An isoleucine on an exposed strand lay at the centre of the binding site on the target, a peptidylprolyl isomerase from flowering plants (Mesangiospermae). Arginines flanked it, and an 82-residue minibinder covered it.

Target sequence: MGISPLMVMWLVAIHYYGRLAAKQGWRFDSTYDHKDETGEPIPFSFILGSGKVISGIESAVRSMKVGGLRRVIIPPSQGYQNTSQEPLPPNYFDRQRLFTTIFNPTRLANGEGATLGTVIFDIELVSLRHL

Starting binder sequence: EEEISDEEYAELLRAFDSFEAAEAAVARWIAKRDPAVYDYEIDRSGDDLYSITFSREGKPKYTAELLEKDGKFYVVRIRRRR

Here is the predicted structure of the unmutated complex.
């Protein structure tokens, strides 16, 4: 598969708060907690359409303007499909708690799969750069 | 808007320990019944009354009304816009 000369690639940077609905809105990650050496929050960067980020976030970002804020509820079908999709909590225990909840085999067998992976994201679009 | 009968959200008719817990429970209920990405906005409609409006593509689809009483939160009603 090749990239068409008409394809436009965008480098996106966002700030976010991520919460898990199945854990009473537990905040599993926030870029505002990821600080550089000067104490400034480090935004999360990704290439739009790369397939690395959960599709609910990509969908939300496509309709945003720089400086815009959205608070979105993302259903499981557009949330985490596996343990490799970003954004990933940097803390190992938070990652484990998140994914052991979403992919809990007992709860999935009990029919909770339609709701277990529901995530709530507050998203700020920090920058958008054409590549 | 039409009011959704209490039987349809009976699992939400309980005391929640925080606004965030009630919010999360409503979000899961919506994801189960009408899965999509929603924006939502919280408005305070009285001293102890809150409303959460869930919108899809800029169009309101659901409103959940919450009551705070004695440090607990209760889902009072859910309405749907056609």
């Amino acid at each position: 598969m090749g990239i068409s000369p008409l394809m436009v690639m965008w480098l996106v940077a966002i700030h976010y708060y991520g919460r898990l609905a199945a854990k009473q809105g537990w905040r599993f990650d926030s870029t505002y907690d990821h600080k550089d050496e000067t104490g400034e929050p480090i935004p999360f960067s990704f290439i739009l359409g790369s397939g690395k980020v959960i599709s609910g976030i990509e969908s939300a970002v496509r309709s945003m303007k720089v400086g815009g804020l959205r608070r979105v509820i993302i259903p499981p079908s557009q949330g985490y499909q596996n343990t490799s999709q970003e954004p990933l909590p940097p803390n190992y225990f938070d990652r484990q708690r998140l994914f052991t909840t979403i992919f809990n085999p007992t709860r999935l067998a009990n029919g909770e799969g339609a709701t277990l992976g529901t995530v709530i994201f507050d998203i700020e679009l920090v920058s958008l750069r054409h590549l | 808007e039409e009011e959704i009968s209490d039987e349809e959200y009976a699992e939400l008719l309980r005391a929640f320990d925080s606004f965030e817990a009630a919010e999360a429970a409503v979000a899961r209920w919506i994801a189960k019944r009408d899965p999509a990405v929603y924006d939502y906005e919280i408005d305070r409609s009285g001293d102890d009354l809150y409303s959460i409006t869930f919108s899809r593509e800029g169009k309101p689809k659901y409103t959940a009304e919450l009551l705070e009483k004695d440090g607990k939160f209760y889902v009072v009603r859910i309405r749907r816009r056609r």

All structures and binding outcomes described here were computed, not measured.

The binder's second helix placed A27 against that isoleucine, target I73, and paired E23 with target R19. In its first strand, Y38 and Y40 formed backbone hydrogen bonds with target I73 and R71, respectively. Each mutant was made from, and compared with, the template, meaning the best design up to that point.

## Mutant 1: E23D+A24G

E23D+A24G rendered the binder far less potent in predicted binding. In the template helix, E23 formed a salt bridge with target R19, and A24 rested on target A21 and Q24. The mutant could not be placed reliably. Aspartate's shorter reach and glycine's tendency to loosen helices were both plausible causes.

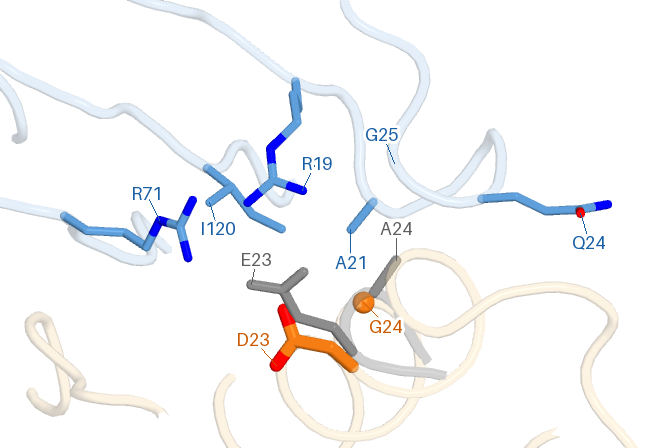
E23D+A24G overlaid on the template pose, with old side chains in gray, new ones in orange and target residues, including R19, A21 and Q24, in blue. Here and below, any dashes link polar atoms that lie close in one sampled model; some don't hold up in repeat predictions, and the text doesn't count them.

## Mutant 2: A27E+I42V

A27E+I42V likely made the design a much looser binder than the template, and no dependable complex was predicted. Binder A27 had touched target I73, whereas strand residue I42 only grazed target R71. Forcing a carboxylate against a hydrophobic patch seemed the likelier problem, although the edits were not separated.

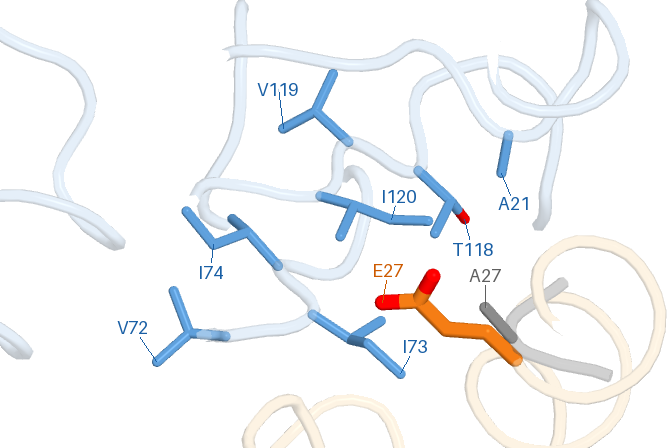
A27E overlaid on the template pose near target I73, T118 and I120.

## Mutant 3: E23K+F54V

E23K+F54V greatly weakened predicted binding and left the binder's position uncertain. Lysine put a positive charge where E23 had paired with target R19, and valine shrank a second-strand residue that had leaned on target I73. Repulsion, lost packing or both could have been responsible.

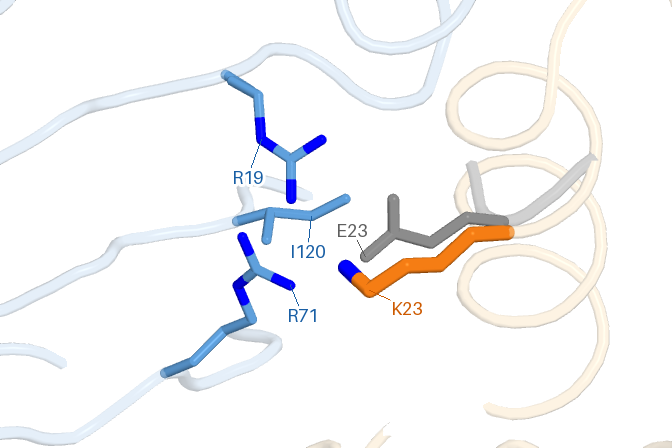
E23K overlaid on the template pose near target R19, R71 and I120.

## Mutant 4: R28A

Once R28A was made, the binder was expected to grip about as tightly as the template. Helix residue R28 had contacted target A21, A22 and T115 and formed a salt bridge with E112, but it also lay near the like-charged target R107. Alanine kept only packing against T115, suggesting that arginine's extra interactions brought little net benefit. The edit was not retained.

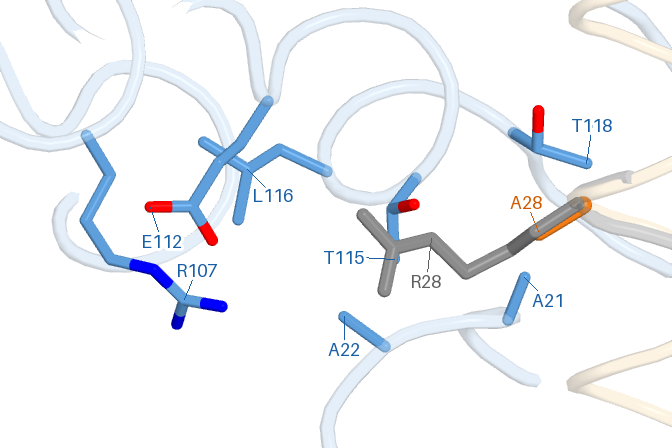
R28A with target A21, R107, E112 and T115.

## Mutant 5: A27I

Here A27I raised predicted binding, and the mutant became the template. Isoleucine kept the contact with target I73 and also reached I120, probably covering this hydrophobic patch more fully. Elsewhere, binder V37 met target P75 and binder Y38 packed against I73. Binder R28 gained a hydrogen bond to the backbone of target A21 and no longer lay near target A22 or R107.

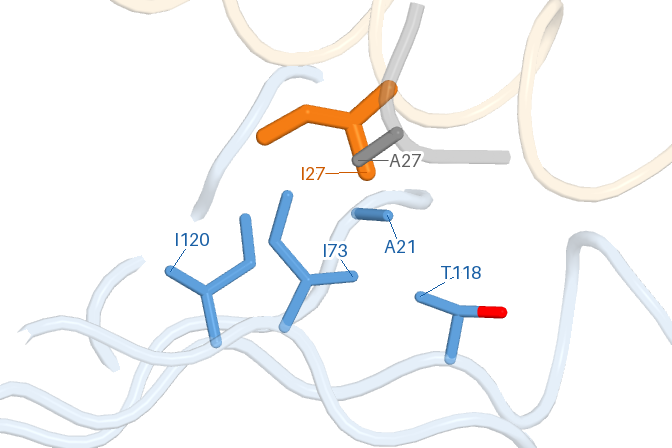
A27I with target A21, I73, T118 and I120.

## Mutant 6: A36G+Y40W

Predicted affinity for the A36G+Y40W variant went down. In this template, binder Y40 hydrogen-bonded to target R19 and D122. Tryptophan preserved the backbone pairing and packing but lost those bonds without a polar replacement, which may have been costly. Loop position 36 stayed at the fringe of the interface, although glycine could have added unwanted flexibility.

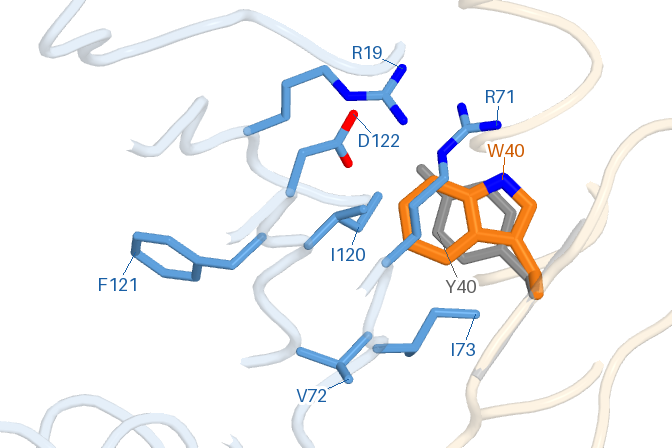
Y40W with target R19, R71, I73 and D122.

## Mutant 7: E23Y+R28L

E23Y+R28L rendered the binder much less potent in the prediction, with no trustworthy docking. Tyrosine removed the charge that paired with target R19, and leucine could not reproduce the hydrogen bond from binder R28 to target A21. Because R28A had been tolerated, suspicion fell mainly on position 23.

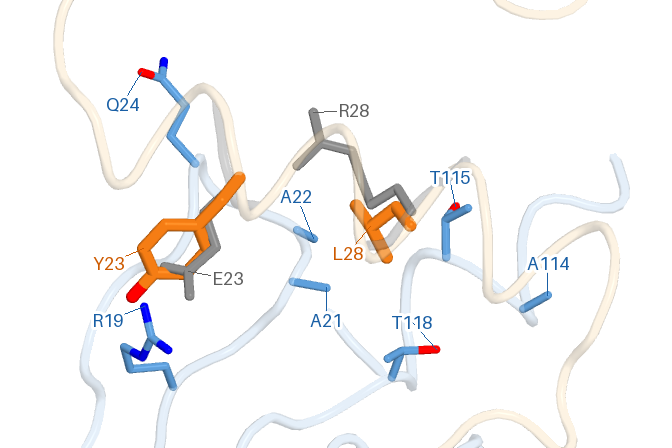
E23Y+R28L overlaid on the template pose near target R19, A21 and T115.

## Mutant 8: P35I+A36I

P35I+A36I likely made the design a far looser binder, and its modelled placement was unreliable. Both loop residues had only brushed the target around P75, so lost contacts did not explain the drop. Two bulky, β-branched residues may have distorted the turn from helix to strand.

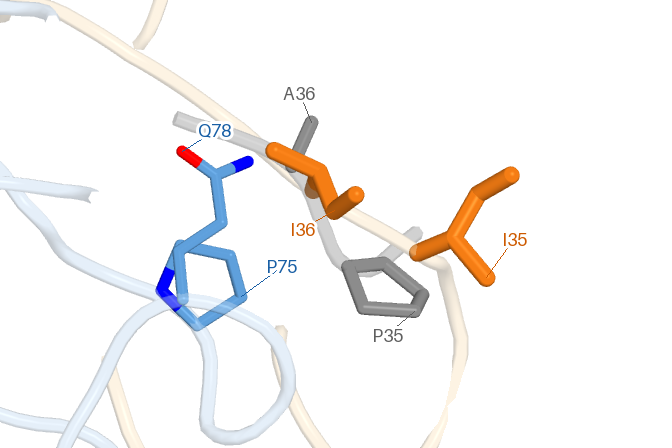
P35I+A36I with target P75 and Q78.

## Mutant 9: R28I+Y40E

R28I+Y40E improved predicted binding, and both edits joined A27I in the template. Binder I28 kept the packing against target A21 and T115 without arginine's hydrogen bond. Binder E40 gave up tyrosine's bonds to target R19 and D122 and some packing, but retained the backbone pairing with target R71 and added a salt bridge to it. Binder E23 now also reached R71. Better charge matching with this basic patch was a plausible reason, although neither edit was tested alone.

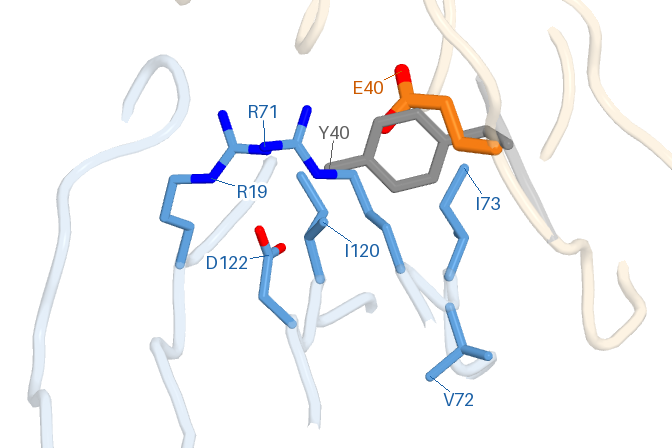
Y40E with target R19, R71, I73 and D122.

## Mutant 10: E23Q+D39H

With E23Q+D39H in place, the binder was expected to grip far more loosely than the template. Binder Q23 scarcely reached target R19 and R71, both formerly held by salt bridges. On the binder strand, H39 still touched target R70 but lacked aspartate's ion pair. Since glutamine is close to glutamate in size, the result pointed to charge, at one or both positions.

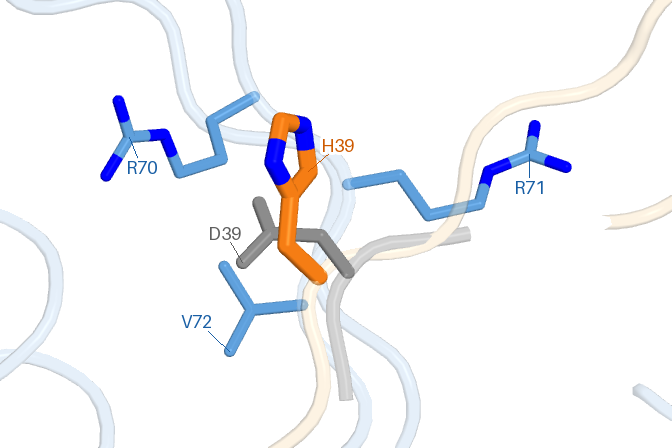
D39H with target R70, R71 and V72.

## Mutant 11: P35F+V37E

Here P35F+V37E sharply lowered computed binding. In the binder loop, F35 spread over target P75, P76, S77 and A114, while E37 traded valine's contact with P75 for packing against target V72 and a salt bridge with R70. These added contacts did not explain the loss. Loop strain or partial burial of the new charge might have outweighed them.

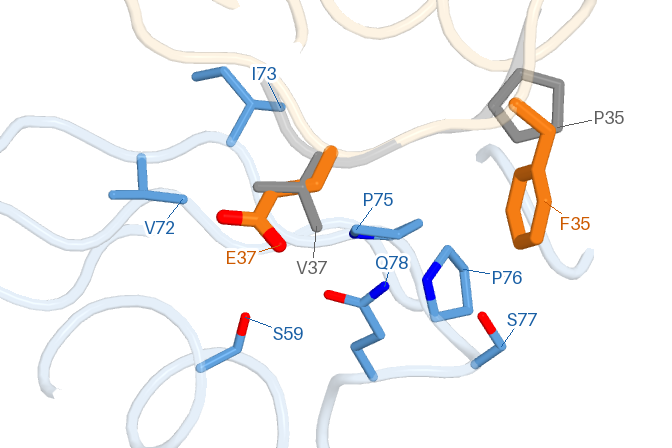
P35F+V37E with target V72, P75, P76 and S77.

## Mutant 12: E20D

Predicted affinity for the E20D variant stayed about the same, and the template was kept. Helix residue E20 had made only glancing contact with target R19 and Q24. Aspartate formed a salt bridge with R19, but the one between binder E40 and target R71 disappeared, so the changes may have cancelled.

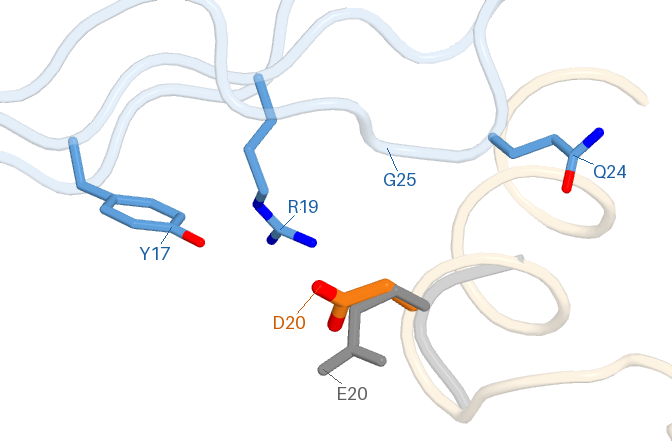
E20D with target Y17, R19, Q24 and G25.

## Mutant 13: E20N+E23K

E20N+E23K rendered the binder far less potent at binding in the model, and no reliable arrangement emerged. Binder E20 had been peripheral, whereas E23 had bridged target R19 and R71. A lysine between those arginines was probably repelled, consistent with the earlier E23K mutant.

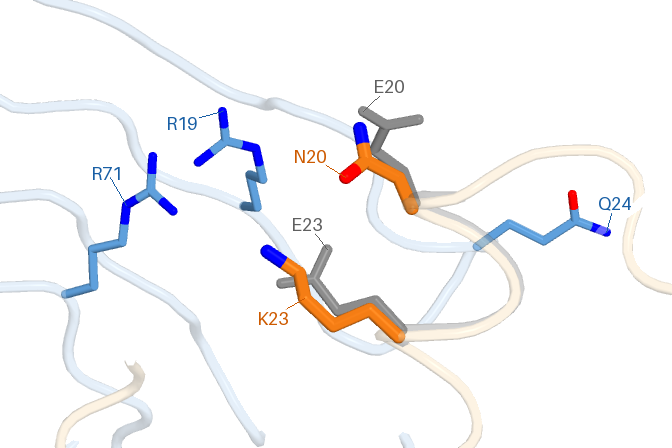
E20N+E23K with target R19, Q24 and R71.

## Mutant 14: E20I+Y38K

E20I+Y38K likely made the design a much looser binder, with no convincing predicted complex. Binder Y38 had both paired its backbone with target I73 and packed against it. Lysine could in principle keep the backbone bond, but might replace the aromatic ring poorly. A cost from isoleucine at the peripheral position 20 could not be excluded.

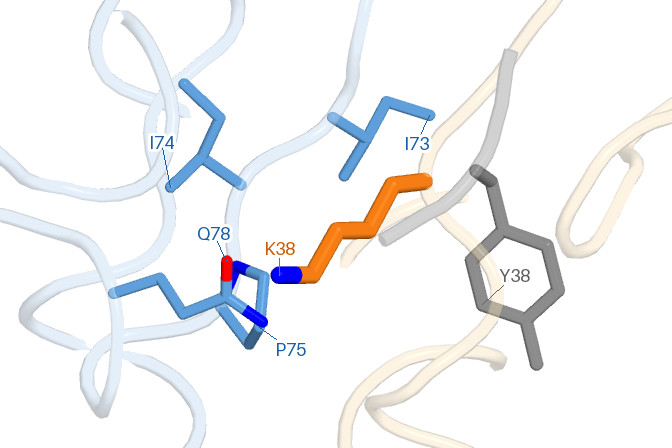
Y38K overlaid on the template pose near target I73, I74, P75 and Q78.

## Mutant 15: E20T

E20T had essentially no effect on predicted binding and was not carried forward. Like glutamate, threonine merely skimmed the target near R19 and Q24, and a new contact between binder A31 and target T118 brought no evident gain. Position 20 apparently did not need a charge.

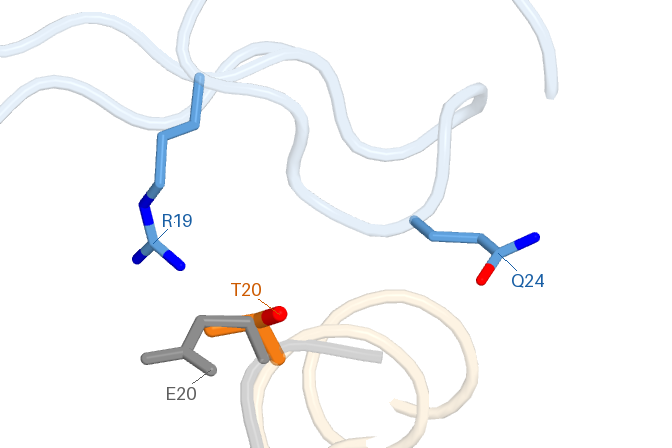
E20T with target R19 and Q24.

## Mutant 16: I27A+A36K

Once I27A+A36K was made, the binder was expected to grip more tightly than the template, and both edits were kept. The restored A27 touched both target I73 and I120, as isoleucine had, while loop residue K36 only approached target I73, P75 and Q78. Binder E23, I30 and A31 gained packing against target I120, I73 and T118, respectively, and binder V37 lost its contact with P75. The helix may have settled closer over the smaller residue in this background, but the gain could not be assigned to either edit.

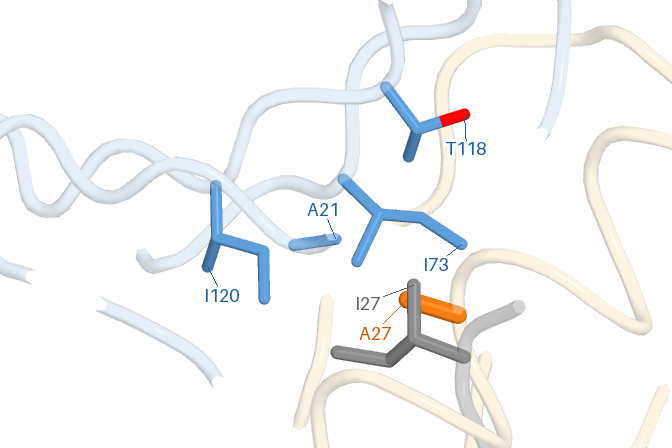
I27A with target A21, I73, T118 and I120.

## The final design and the target's preferences

Mutant 16 was the best design overall, with far better predicted binding than the start. Because position 27 had reverted, its net edits were R28I+A36K+Y40E.

Final binder sequence: EEEISDEEYAELLRAFDSFEAAEAAVAIWIAKRDPKVYDEEIDRSGDDLYSITFSREGKPKYTAELLEKDGKFYVVRIRRRR

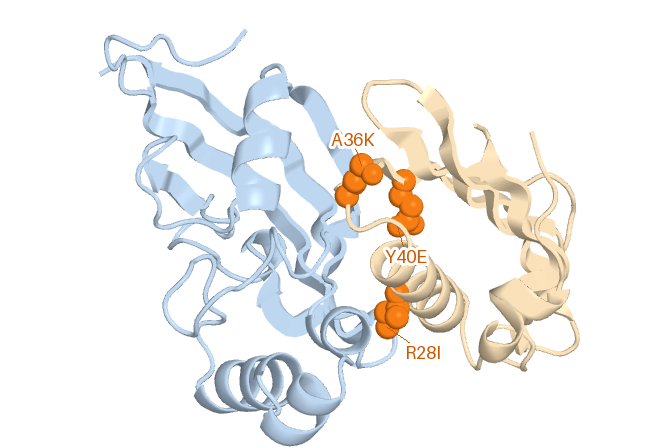
The final complex, with the target in pale blue, the binder in pale orange and side chains that differ from the start as orange spheres.

The predictions favored acidic side chains facing the target's arginines: binder E23 against R19 and R71, D39 against R70, and E40 beside R71. Every mutant that replaced E23 fared far worse, although each carried a second edit. The favored designs also kept the backbone pairing of binder positions 38 and 40 with target I73 and R71.

Around target I73 and I120, the predictions favored hydrophobic cover from binder I30, the aromatic Y38 and F54, and alanine or isoleucine at 27, depending on the background. Binder A24 and I28 extended this surface toward target A21, and neither position 28 nor 20 required a charge.

The changes to avoid, all inferred from paired edits, were shortening, neutralizing or reversing the acid at 23, placing a charge at 27, replacing the aromatics at 38 and 54, and introducing glycine at 24 or 36. The loop accepted lysine at 36, but mutants with bulky replacements for P35 were strongly disfavored, even when they touched more of the target.